# A Helical Minibinder Against a Polyketide Cyclase

Let's begin with the surface the binder covered on our target, a polyketide cyclase from Gammaproteobacteria. It ran from strands rich in charged side chains, across a greasy loop, to a helical stretch of leucines and aromatic rings. Our 63-residue binder laid two helices over it.

Target sequence: MPAFIACSDRVEIDAPQQLVWNILYDVRHYPEWNPFTERVITDFKPGSAVELHVHLPRRGTRLQREFITLLKPPTQMEWGMHMISEHWLKARRLQTIDIISPERCCYHTEDHITGLLAPLVRWLFRQPMIDGFNAMAYALKQKAEADYRRISQRDNAKAYS

Starting binder: SDSDEDIDKAADALFDSLDEVDDIFAALIAEAGDEDRDRLFREHNLIKFSLVLSFLRYVRSKR

Computed backbone of the complex, before any changes:
């Protein structure tokens, strides 16, 4: 069965793993910061739908429905789909946050594509997917680090008052 | 070379069709109730599959 993987850089984030997880889990605020997954609607229940509006560089904004296949807070989430059947096309999008220290973690995301249509999807979409994944990963870094700085400043202000 | 140009044009046409289908279904789904949303997403998937298959058949015909 033909297969490929599109994977982001591994991006180190100077913020706690749980803070980064909370940003990823808060799908209602994705339009404010996420240049790739511009809108997500899901309740995160096992097997439930994930409605996605995805901006692929040079390939436009795509409408997609997928389903929750894995949720392991605060480390991993995964959603996936198949086009008519897994024989034709199956996709699994995994997002991972690895802890480095209490105040530092590493994010990356990968999409595992298999099926008869995988060579066509690779030809048309693989590089735009990688570019979009990286855009998201670095935006997540910026958001998380900004949020963490704000929390630290608030905590310092309380300590002095 | 000429075949490559024809395939590039067909790919552009595919993306134009996908844009149109996604725009139409996004609007329909925004107004839909829960039961209709599932049906609309299934129809959306089938239409996109059909467009992709038509493109693949065209590409194969140029070999």
């Amino acid at each position: 069965m033909p297969a490929f993987i599109a994977c982001s850089d591994r991006v180190e984030i100077d913020a706690p793993q749980q803070l980064v997880w909370n940003i990823l889990y808060d799908v209602r605020h994705y339009p404010e910061w996420n240049p790739f997954t511009e809108r997500v609607i899901t309740d995160f229940k096992p097997g439930s739908a994930v409605e996605l509006h995805v901006h692929l560089p040079r390939r436009g904004t795509r409408l997609q429905r997928e389903f929750i296949t894995l949720l392991k807070p605060p480390t991993q989430m995964e959603w996936g789909m198949h086009m008519i059947s897994e024989h034709w096309l199956k996709a699994r999008r995994l997002q991972t946050i690895d802890i480095i220290s209490p105040e530092r973690c590493c994010y990356h995301t990968e999409d595992h594509i298999t099926g008869l249509l995988a060579p066509l999807v690779r030809w048309l979409f693989r590089q735009p997917m990688i570019d979009g994944f990286n855009a998201m990963a670095y935006a997540l870094k910026q958001k998380a680090e900004a949020d963490y700085r704000r929390i630290s400043q608030r905590d310092n202000a309380k300590a002095y008052s | 070379s000429d075949s490559d140009e024809d395939i590039d044009k067909a790919a552009d046409a595919l993306f134009d069709s996908l844009d149109e289908v996604d725009d139409i279904f996004a609007a329909l789904i925004a107004e839909a109730g829960d039961e209709d949303r599932d049906r609309l997403f299934r129809e959306h998937n089938l239409i996109k599959f059909s467009l992709v298959l038509s493109f693949l058949r065209y590409v194969r015909s140029k070999r």

All the structures and binding effects here were computed, not measured, and may be mistaken. Each design was compared with the best one so far, which I'll call the working design.

## 1. N45E

The binder's Asn45, on its second helix, rested against Met83 in the target's loop. With glutamate there, the predicted interface was about as good as before. Glu45 also reached the target's Ile84 and hydrogen-bonded to its backbone, but perhaps the cost of partly burying a charge offset that gain. The starting sequence remained the working design.

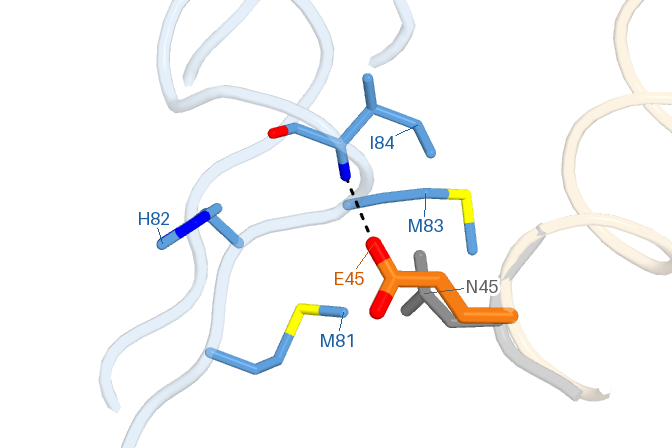
N45E beside the target's Met83 and Ile84, with the old side chain gray, the new one orange and target residues blue. In every panel, a dashed line is a polar contact in that particular model; the description keeps to bonds found in a majority of the models.

## 2. F41L+L46I

Also on the second helix, Phe41 lay against the target's Glu51, Leu63 and Arg65, while Leu46 grazed its Ile84. This design ranked far lower for predicted binding and was dropped. It had no reliable pose to inspect. Leucine may cover the strands less well than a flat ring, though isoleucine, which is less comfortable in helices, could share the blame.

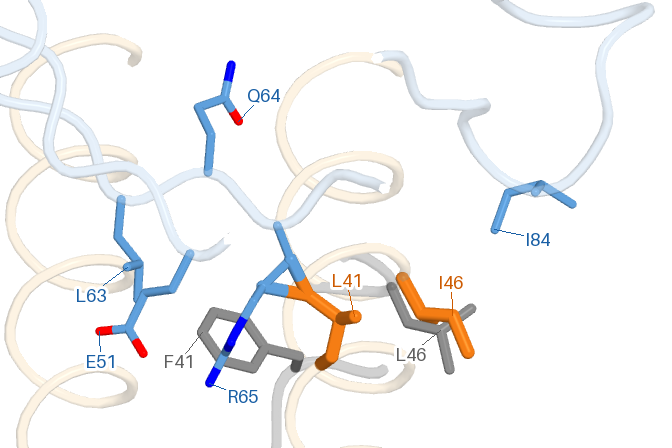
F41L+L46I with the target's Glu51, Leu63, Arg65 and Ile84.

## 3. F25W+N45I

Phe25, on the binder's first helix, only brushed the target's Leu63, and Asn45 sat against its Met83. With both mutated, modelled binding weakened sharply, and the pair was discarded. The binder could not be placed with confidence. Tryptophan might have crowded the binder's helices, or branched isoleucine might have fitted the loop poorly.

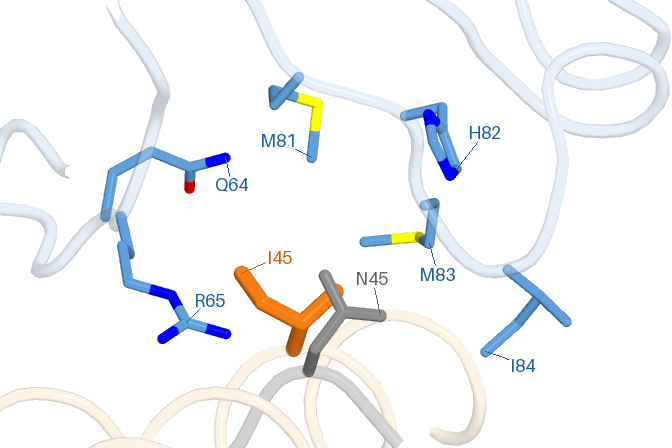
N45I laid onto the earlier design's pose, near the target's His82, Met83 and Ile84.

## 4. F25I+F41L

Here two binder rings became smaller aliphatic groups: Phe25, at the edge of the target's Leu63, and Phe41, over its Glu51, Leu63 and Arg65. Predicted affinity fell far below the working design's, so neither was kept. Again no dependable pose emerged. Both designs containing F41L had now fared badly, which cast suspicion on it, but each carried a second mutation.

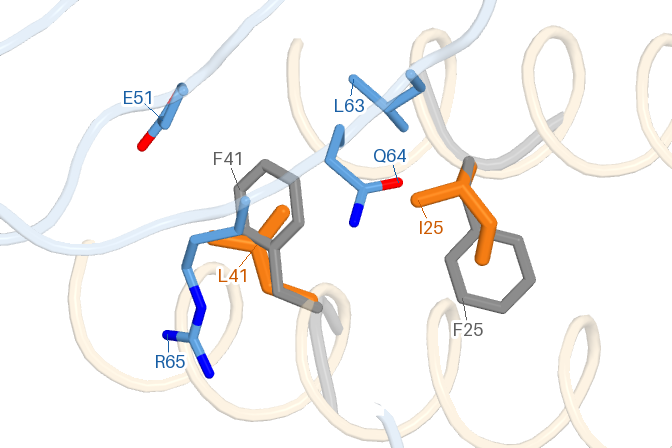
F25I+F41L laid onto the earlier design's pose, by the target's Glu51, Leu63 and Arg65.

## 5. D22N+F41M

Asp22, on the first helix, touched the target's Arg62 and Leu63, forming a salt bridge with the arginine and a hydrogen bond to the leucine's backbone. Phe41 met that same leucine. The mutated interface was predicted to be much worse, and the working design stood. The pose was too uncertain to read, but asparagine cannot form a salt bridge and methionine has no ring, so either loss could have mattered.

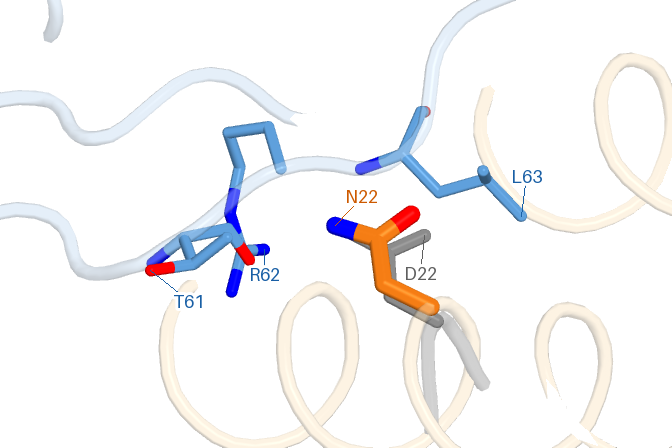
D22N laid onto the earlier design's pose, beside the target's Thr61, Arg62 and Leu63.

## 6. D22E

This mutation kept the charge that the binder's Asp22 offered the target's Arg62 and Leu63 backbone, but added one carbon. The design ranked far lower for computed binding and was rejected. Glu22 retained the backbone hydrogen bond but lost the salt bridge and the packing against Leu63. The binder's Asn45, Lys48 and Val52 lost contacts too. I infer that this site needed aspartate's short reach as well as its charge.

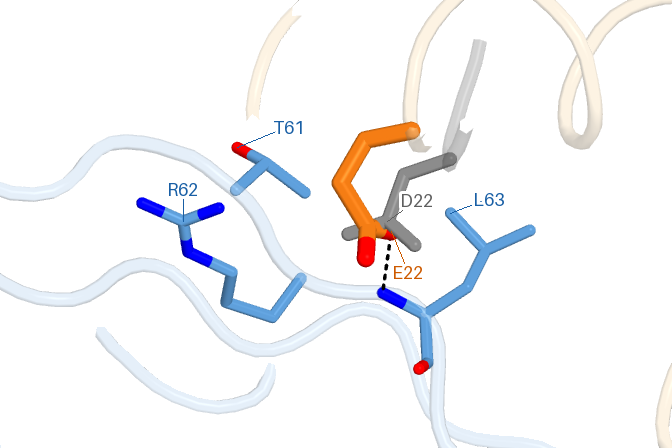
D22E next to the target's Thr61, Arg62 and Leu63.

## 7. A11R+N45E

Ala11, on the first helix, had no steady contact with the target, while Asn45 touched the target's Met83. With these mutations, predicted binding improved, and this became the working design. Arg11 lay against the target's Leu124, despite the like charge of its Arg59 nearby, and Glu45 again bonded to the Ile84 backbone. Since N45E alone had been neutral, arginine's long hydrocarbon stem probably helped, either by itself or together with Glu45.

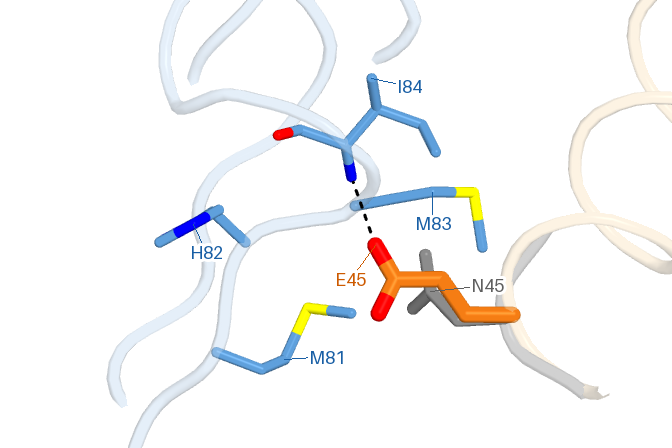
N45E with the target's His82, Met83 and Ile84.

## 8. F55Y

Late in the second helix, Phe55 nestled against the target's Leu120 and Trp123. With tyrosine there, predicted affinity decreased, so phenylalanine stayed. Tyr55 kept both partners, but the binder's Ile7 lost its contact with Trp123. The added hydroxyl may have been awkward in this greasy corner, disturbing the neighboring packing.

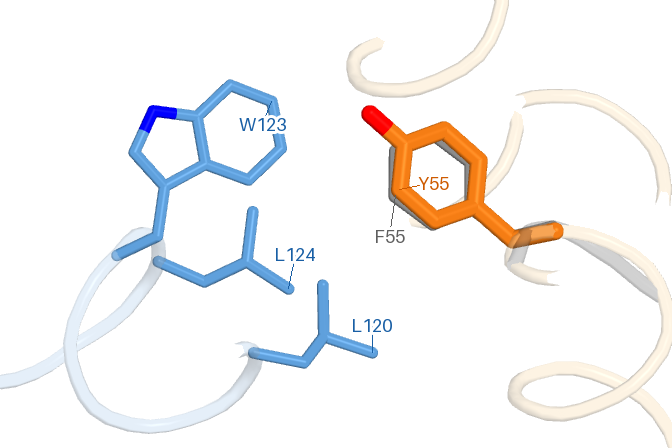
F55Y among the target's Leu120, Trp123 and Leu124.

## 9. E31A+R60L

The binder's Glu31 and Arg60, one on each helix, made no lasting contact with the target. After mutation, the modelled interface was about equal to the working design's, which was retained. Ala31 and Leu60 also stayed clear of the target, presumably leaving little for binding to gain or lose.

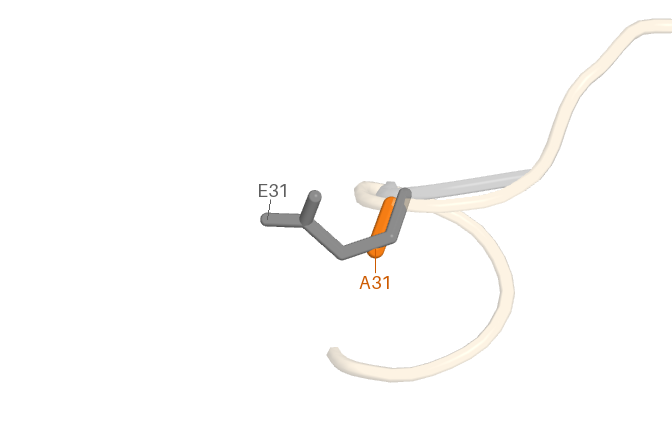
E31A, with no target residue close enough to draw.

## 10. D6E+F41Y

Asp6, early in the first helix, had no steady partner, whereas Phe41 covered the target's Glu51, Leu63 and Arg65. This design ranked about level for predicted binding and was not adopted. Glu6 remained out of contact, while Tyr41 kept all three partners and added a hydrogen bond to Glu51. That bond may merely have replaced ones made with water.

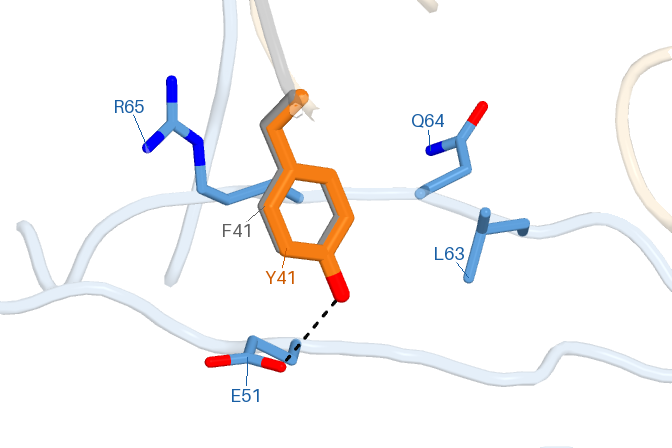
F41Y against the target's Glu51, Leu63 and Arg65.

## 11. F15Y+I29E

On the first helix, Phe15 sat among the target's Arg59, Leu124 and Phe125, and Ile29 skimmed its Glu51 and Leu63. With the two mutations, computed binding weakened greatly, and both were set aside. Yet Tyr15 kept its partners and hydrogen-bonded to Arg59 and the Leu124 backbone, while the binder's Arg11 gained contact with the target's Trp123. Glu29 still grazed Leu63. These contacts don't explain the loss; burying a hydroxyl or bringing an acid near Glu51 might.

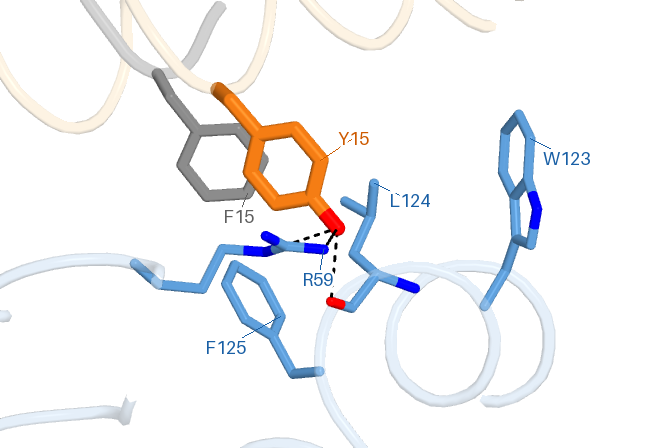
F15Y with the target's Arg59, Leu124 and Phe125.

## 12. L18Y+D19K

These first-helix neighbors both met the target's Arg62, Leu18 glancingly and Asp19 through a salt bridge. Predicted affinity decreased relative to the working design, so the pair was left behind. Lys19 hardly touched Arg62, Tyr18 brushed the target's Met83, and the binder's Arg11 picked up the target's Trp123. Losing the salt bridge was a plausible cause, though the tyrosine may have contributed.

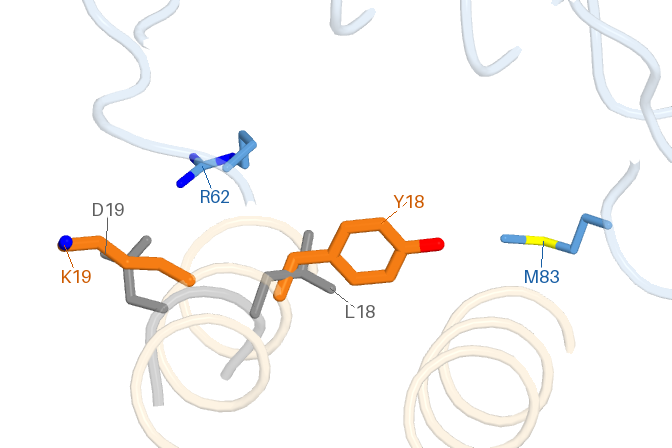
L18Y+D19K near the target's Arg62 and Met83.

## 13. K48V

Lys48, midway along the second helix, donated a hydrogen bond to the backbone of the target's Leu63. With valine, the predicted interface was better, and the working design now carried A11R+N45E+K48V. Val48 gave up the bond and only grazed the target's Met83, so new contacts hardly explain the gain. Perhaps confining a charged lysine near greasy residues and Arg62 of the target had cost more than the bond returned.

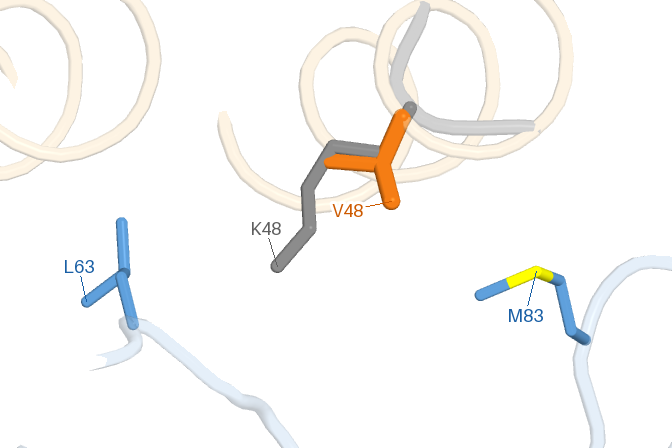
K48V near the target's Leu63 and Met83.

## 14. F41Y

We return to the binder's Phe41, over the target's Glu51, Leu63 and Arg65, this time mutated alone. The design ranked far lower for predicted binding and was discarded. The pose shifted, taking Tyr41 to the target's Ile84. The binder's Phe15 left the target's Arg59 and reached its Val121, and the binder's Asp16 replaced Asp22 in a salt bridge to the target's Arg62. Design 10 had tolerated tyrosine, but with Lys48 and Glu6 present, so its effect apparently depended on the surrounding sequence.

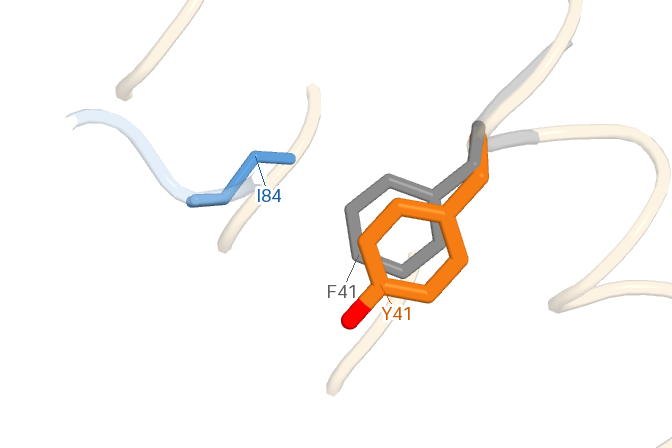
F41Y by the target's Ile84, with the old binder laid onto the new pose.

## 15. L18K

The binder's Leu18 made only slight contact with the target's Arg62. With lysine there, modelled binding weakened sharply, so leucine stayed. Lys18 put a positive charge close to Arg62, and the binder's Asp22 lost its packing on that arginine and its hydrogen bond to the target's Leu63 backbone. Repulsion probably unsettled this site, and fresh contacts from the binder's Arg11 and Ile29 did not compensate.

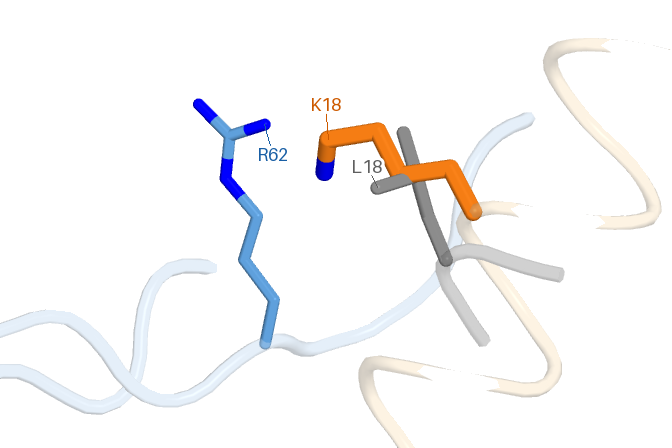
L18K beside the target's Arg62.

## 16. L46I+F49K

On the second helix, Leu46 brushed the target's Ile84, while Phe49 sat among its Met83, Ile84, Trp88 and Leu117. Predicted affinity fell far below the working design's, and neither mutation was kept. No trustworthy pose was found. Putting a charge into that hydrophobic cluster was the likelier problem, but L46I also appeared in design 2 and was never tested alone.

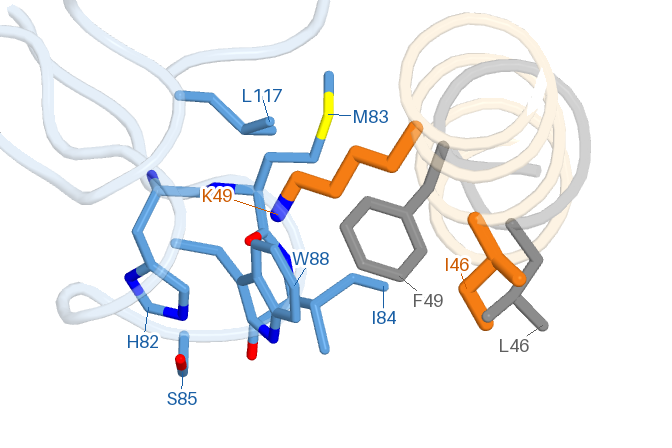
L46I+F49K laid onto the earlier design's pose, near the target's Met83, Ile84, Trp88 and Leu117.

## What the target wants

The best design overall was design 13, carrying A11R+N45E+K48V. It ranked above the start for predicted binding, with a confidently modelled interface.

Final binder: SDSDEDIDKARDALFDSLDEVDDIFAALIAEAGDEDRDRLFREHELIVFSLVLSFLRYVRSKR

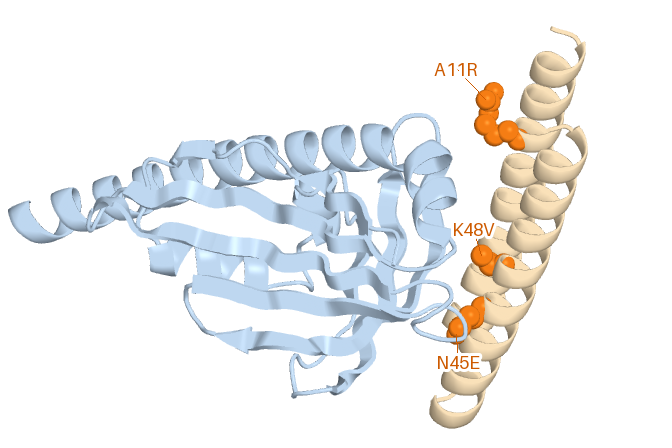
The final complex, with the target pale blue, the binder pale orange and side chains that differ from the start as orange spheres.

So what should you take away? Along the target's strands, the predictions favored a short acid at binder position 22, serving Arg62 and the Leu63 backbone, and probably a second acid at 19. Phenylalanine was the dependable choice at 41, flanked by the binder's Arg37 and Asp38, whose salt bridges to the target's Glu51 and Arg65 went untested.

Over the target's loop and helical stretch, the favored design kept hydrophobic rings at binder positions 15, 49 and 55, supported by Ile7, Val52, Leu53 and Leu56. The predictions also favored arginine at 11 together with glutamate at 45, and uncharged valine over lysine at 48.

They argued against lysine near the target's Arg62, a longer acid at binder position 22, a hydroxyl at 55 and, less certainly, a charge at 49. An extra hydrogen bond was no guarantee of stronger predicted binding: this surface seemed to favor well-placed acids and close hydrophobic packing.